Client: What is the starting design, and how does it sit on its target?

Consultant: It is a 65-residue minibinder against an OsmC-like protein from Imperialibacter, a predicted redox regulator of disulfide bond formation. All structures and binding changes here come from computation rather than experiment.

Target: MAEATVTPNDANFQVSAKIRQHEVMLDEPEDKGGGDTAPTPSEFVCASLAACTTITLQMYIQHKGWEASVESVNVVYETVDGVGTFRRKVVLAGYTQEQLPRLTSVANSCPIHKMLSKANPIDTEIN

Starting binder: DYEYYKEVFEEFKGMSRDEQRAFLKDFFEENGYDDLLEELANNPDENLEDWFDVMMFFFELDDLQ

The site is mostly helical. Binder helix 3 lies along target R102, S105 and N108, while helix 4 rests against target M59, Y60, H63, V106, S109 and P111. Binder N31 and Y33 reach target K114. Each mutant is compared with the reference, the best design so far.

Client: Is D to Y at position 53 tolerated without loss of affinity?

Consultant: No, predicted affinity falls. On helix 4, D53 hydrogen-bonds to target H63 and packs against it. Tyrosine only grazes H63, so a short polar group seems to fit better.

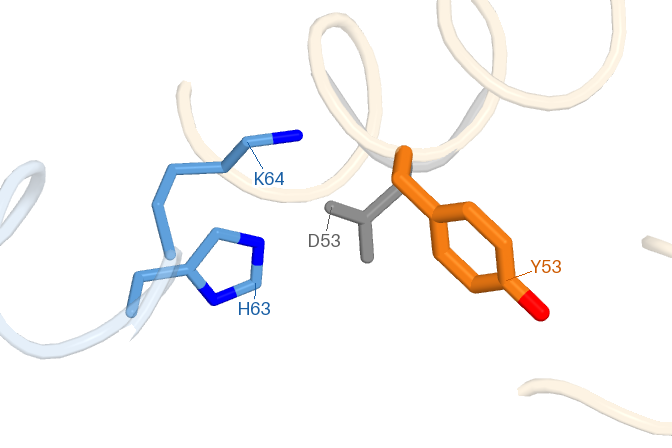
D to Y at position 53 near target H63 and K64, with the old side chain gray, the new one orange and target residues blue. These views use one predicted model apiece and draw its polar contacts as dashes; a bond that most other predictions lack is treated as absent in the text.

Client: If the reference acquires L to M at 36 and E to F at 39, which way does binding move?

Consultant: Downward, in the prediction. On helix 3, M36 keeps leucine's contact with target S105 and adds V106. F39 rests on target P101, giving up glutamate's salt bridge to R102 and hydrogen bond to S105. Binder E46 also loses R102. Lost charge pairing may explain it, though the substitutions aren't separated.

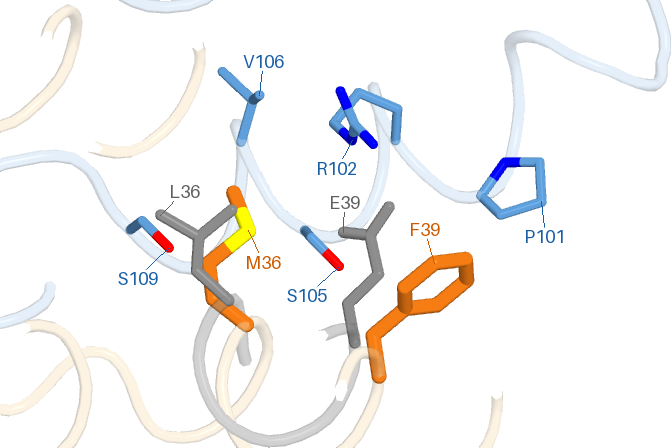
L to M at 36 and E to F at 39, with target P101, R102, S105, V106 and S109.

Client: E to S at position 46: keep or toss?

Consultant: Either; predicted binding barely changes, so the reference stands. This loop residue loses its salt bridge to target R102, apparently a dispensable one, perhaps because binder E39 also pairs with that arginine.

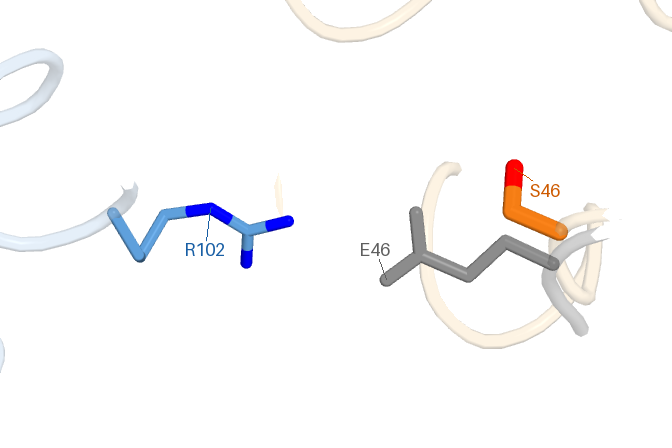
E to S at 46, with target R102.

Client: Is F to E at 58 with L to Q at 61 a neutral change?

Consultant: No, it is predicted to be severely detrimental. From helix 4, F58 covers target V106 and S109, and L61 covers P111. The mutant has no reliable bound arrangement, so its contacts are unknown. Polar replacements probably suit this largely nonpolar patch poorly.

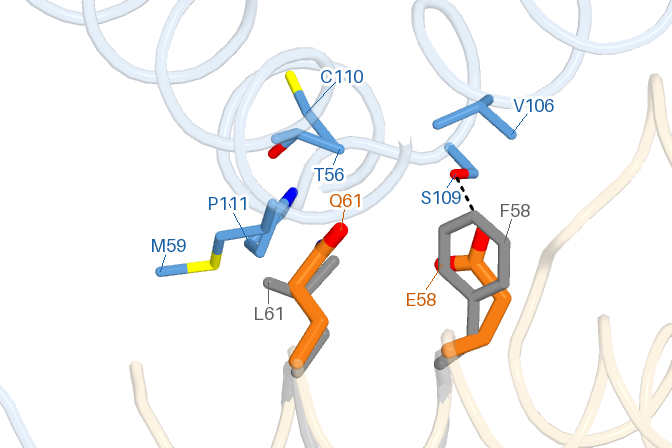
F to E at 58 and L to Q at 61, with target T56, M59, V106, S109, C110 and P111.

Client: How do you rate N to R at 31 with D to S at 35?

Consultant: Positive for predicted affinity, and this becomes the reference. Position 31, on helix 2, keeps its backbone hydrogen bond to target K114. On helix 3, S35 still touches target S105 and hydrogen-bonds to N108, with less packing there than aspartate. These contacts don't explain the gain.

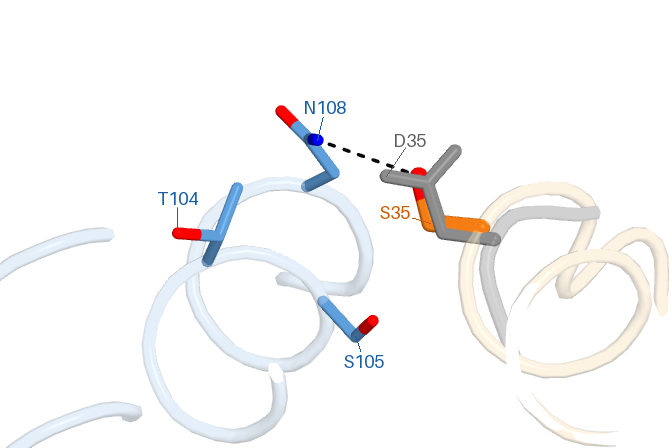
D to S at 35, with target T104, S105 and N108.

Client: Is V to T at position 54 tolerated?

Consultant: Yes, and predicted affinity even improves, so it carries forward. Valine on helix 4 simply leans on target R102. Threonine is similar in size but has a hydroxyl: it hydrogen-bonds to target Y60 and R102 and packs against Y60. Binder D50 gains salt bridges to target K64 and R102, while binder E46 loses its own. This spot appears to reward a small polar residue.

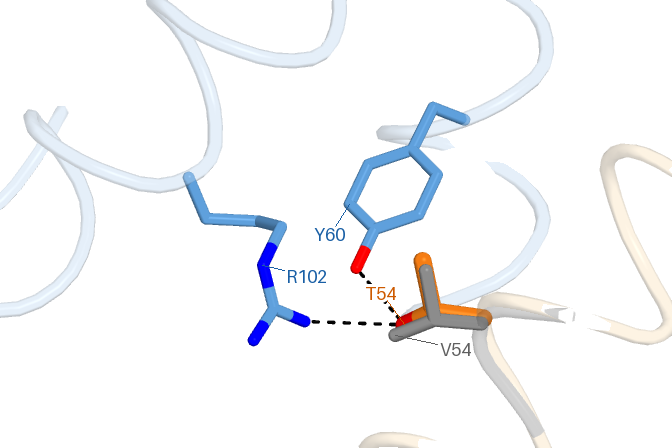
V to T at 54, with target Y60 and R102.

Client: Suppose the reference acquires A to R at position 41. Where does binding go?

Consultant: Probably nowhere; the prediction is flat, and alanine stays. Neither side chain at this helix 3 position holds a contact with the target.

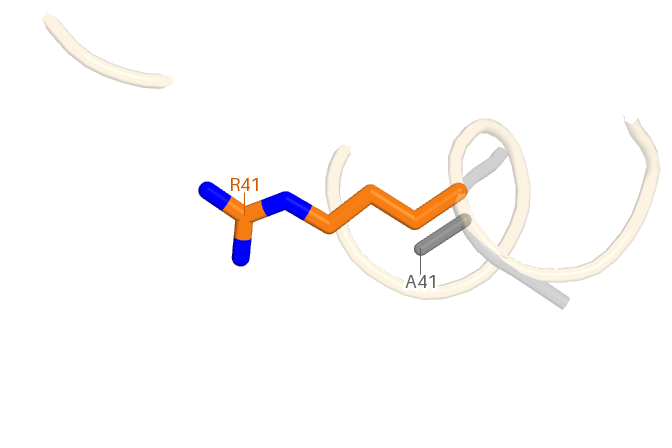
A to R at 41, with no target residue near enough to draw.

Client: Y to P at 2, D to G at 45, W to V at 51 and D to K at 63: keep or toss?

Consultant: Keep; predicted binding improves, making this the reference. Binder positions 2 (helix 1), 45 (loop) and 63 (helix 4) have no lasting target contact before or after. On helix 4, W51 packs against target R102, which valine only brushes. Binder E46 regains its bridge to R102, and binder F58 reaches target T56. Removing bulk may let the interface settle, but no single substitution can take the credit.

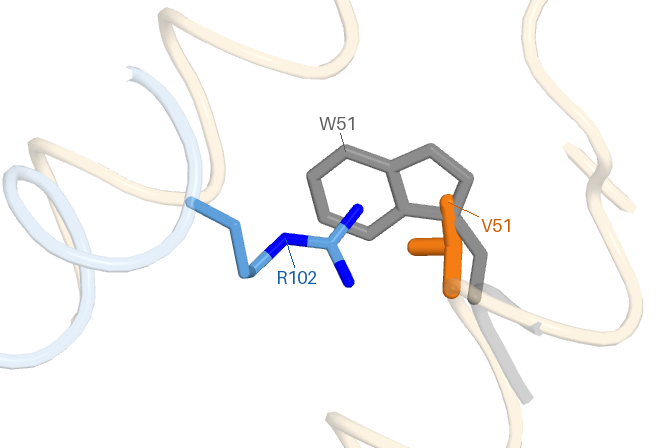
W to V at 51, with target R102.

Client: Is L to I at 36 with F to M at 58 neutral?

Consultant: No, predicted binding drops sharply. I36 only skims target R102 and S105, where leucine packs against S105. M58 retains target V106 and S109 but loses T56, which binder L61 picks up. Binder R31 also loses its bond to target K114. Both replacements are hydrophobic, so shape probably matters at one or both positions.

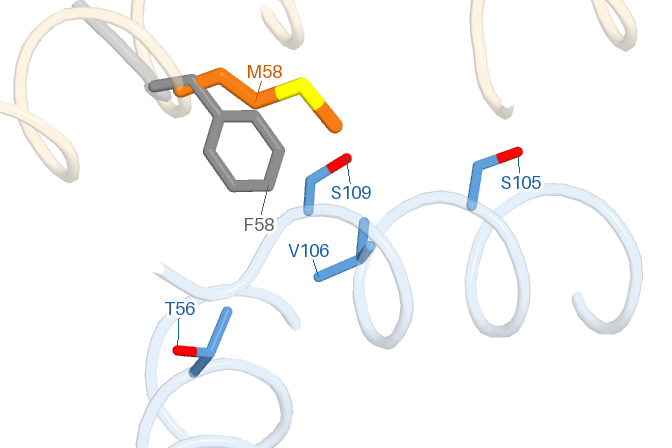
F to M at 58, with target T56, S105, V106 and S109.

Client: How do you rate N to D at 47 with L to M at 61?

Consultant: Null, by the prediction, so neither is adopted. Loop position 47 stays off the target. M61 keeps target P111 and trades M59 for T56. Binder D62 loses a salt bridge to target K114 at no evident net cost.

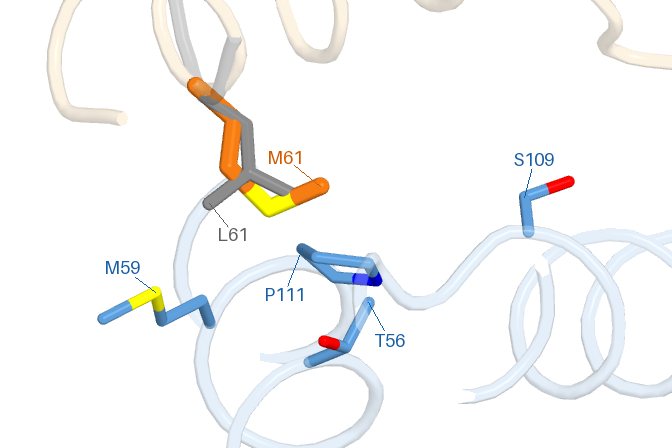
L to M at 61, with target T56, M59, S109 and P111.

Client: Are S to A at 35, D to N at 53, D to Q at 62 and Q to I at 65 tolerated together?

Consultant: No, affinity is expected to fall. A35 keeps its packing and backbone bond but lacks serine's side-chain hydrogen bonds to target S105 and N108. N53 holds target H63 but loses the salt bridge aspartate now makes with K64. On helix 4, Q62 gives up the bridge to target K114. Terminal I65 still touches target P111 but loses a backbone bond to M1. These polar losses may add up, though their shares are unknown.

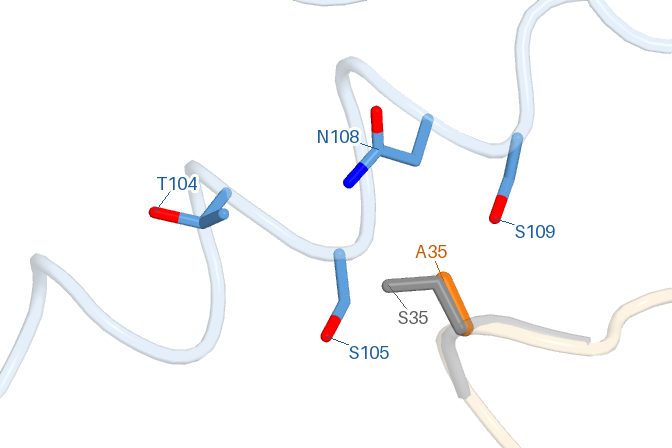
S to A at 35, with target T104, S105, N108 and S109.

Client: If the reference acquires only L to M at position 61, which way does binding move?

Consultant: It stays about level in the prediction, and leucine remains. Methionine covers target M59 and P111 as leucine does, and adds T56. Either long nonpolar chain seems adequate.

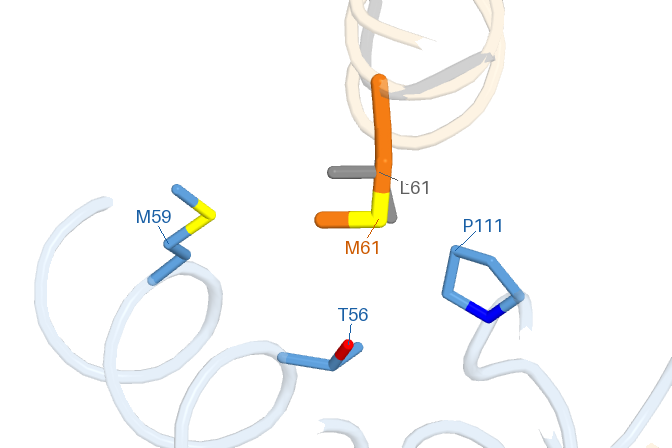
L to M at 61, with target T56, M59 and P111.

Client: E to I at 39, D to E at 50, F to L at 58 and L to V at 61: keep or toss?

Consultant: Toss; predicted binding is far worse. I39 loses glutamate's bonds to target R102 and S105. On helix 4, E50 bridges to target K64 but no longer R102. The smaller L58 retains only target S109, and V61 only P111. New packing by binder T54 on target R102, and binder L64 on target M59, evidently can't offset the weaker charge pairing and thinner hydrophobic cover.

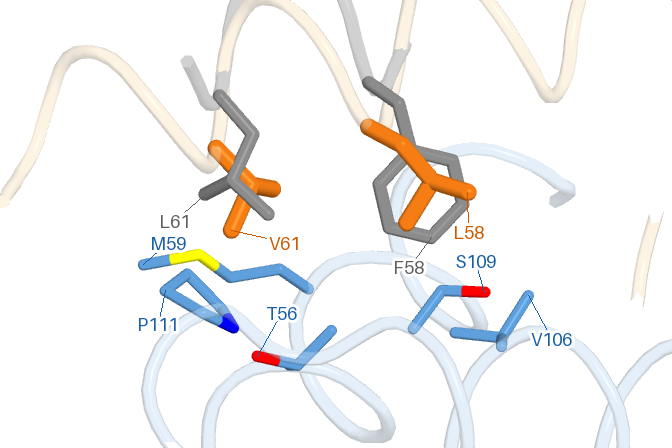
F to L at 58 and L to V at 61, with target T56, M59, V106, S109 and P111.

Client: Is N to D at 43 with L to N at 64 neutral?

Consultant: Yes, neutral as modelled, leaving the reference unchanged. Binder position 43, in a loop, and 64, ending helix 4, make no persistent target contact in either form.

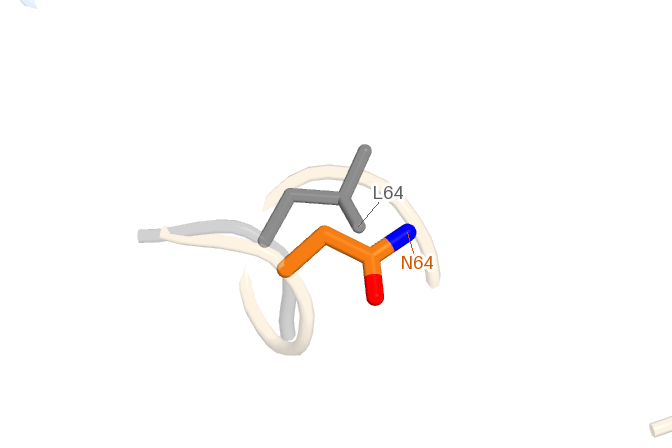
L to N at 64, with no target residue near enough to draw.

Client: How do you rate Y to S at position 5?

Consultant: Null for predicted affinity, so tyrosine stays. Neither residue engages the target from this spot on helix 1.

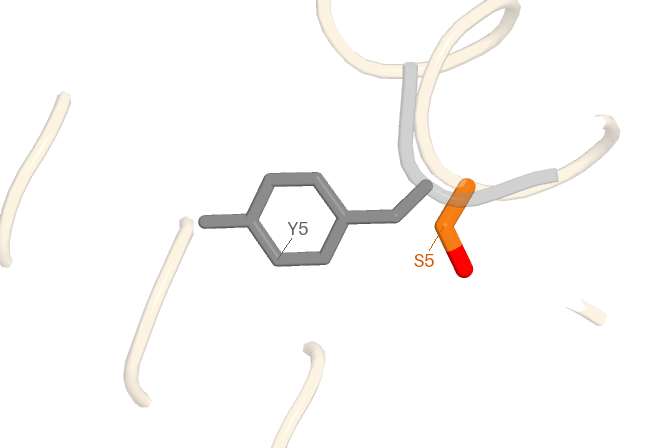
Y to S at 5, with no target residue near enough to draw.

Client: Are E to R at 38 and L to M at 61 tolerated?

Consultant: Yes, with predicted affinity about unchanged; neither carries forward. The charge reversal on helix 3 involves no stable target contact. M61 keeps target P111 and again exchanges M59 for T56.

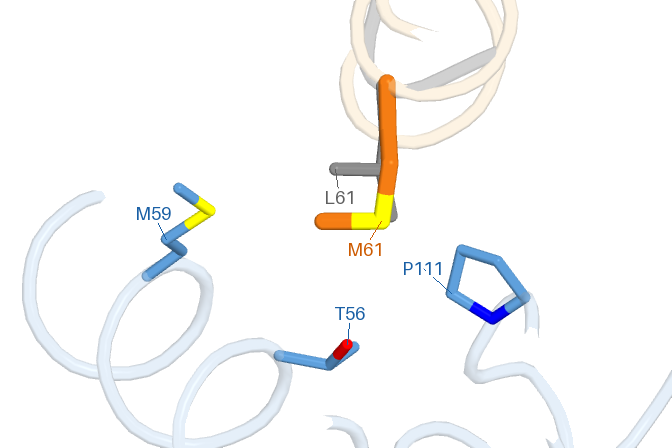
L to M at 61, with target T56, M59 and P111.

Client: If the reference acquires L to E at position 36, where does binding go?

Consultant: Steeply downward, according to the prediction. Glutamate scarcely reaches target S105, where leucine packs. Binder Y33 loses its hydrogen bond to target K114, and binder S35 loses packing on target S105 and its bond to N108. Leucine's nonpolar shape probably helps seat this whole stretch.

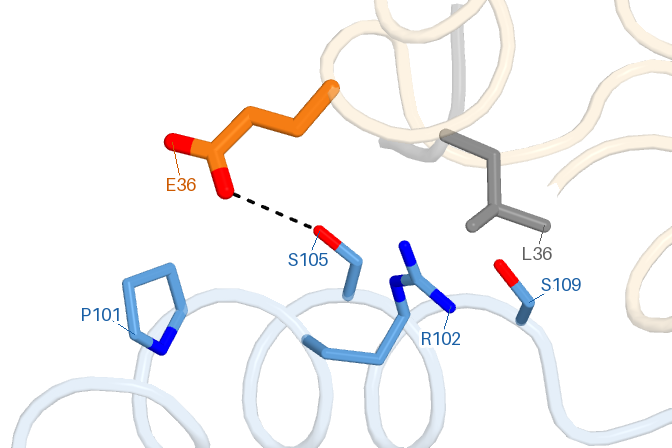
L to E at 36, with target P101, R102, S105 and S109.

Client: Which design is best overall?

Consultant: The one with P2, R31, S35, G45, V51, T54 and K63. It is predicted to bind far better than the start, with a confidently modelled interface.

Final binder: DPEYYKEVFEEFKGMSRDEQRAFLKDFFEERGYDSLLEELANNPGENLEDVFDTMMFFFELDKLQ

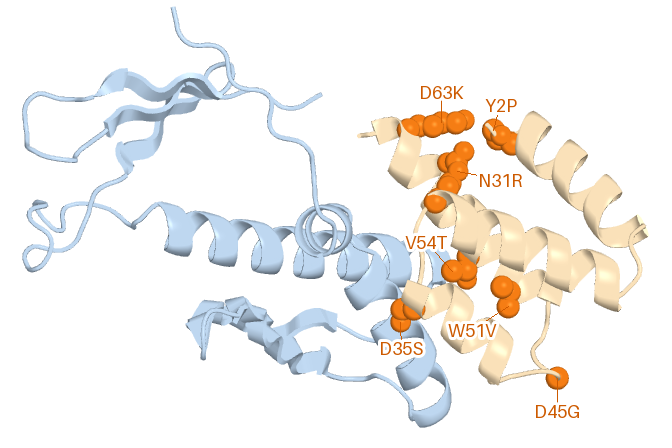
The final complex, with the target pale blue, the binder pale orange and side chains that differ from the start as orange spheres.

Client: What does this target want from a binder?

Consultant: The predictions favor a hydrophobic core: binder L36 against target S105, F58 over target T56, V106 and S109, and leucine or methionine at 61 on target P111. Binder F57 and Y33 also pack at the interface, but their alternatives are untested.

Around that core, they favor binder T54 bonding to target Y60 and R102, S35 bonding to target S105 and N108, and acidic residues at 39, 50 and 53 facing target R102, K64 and H63. The evidence for 35, 39, 50 and 58 comes only from combined substitutions.

They argue against glutamate at binder position 36 and tyrosine at 53, and more tentatively against replacing F58, shortening L61, making it polar, or removing the charge at 39. The salt bridge from binder E46 looks optional, and positions away from the interface, such as 5 and 41, appear forgiving.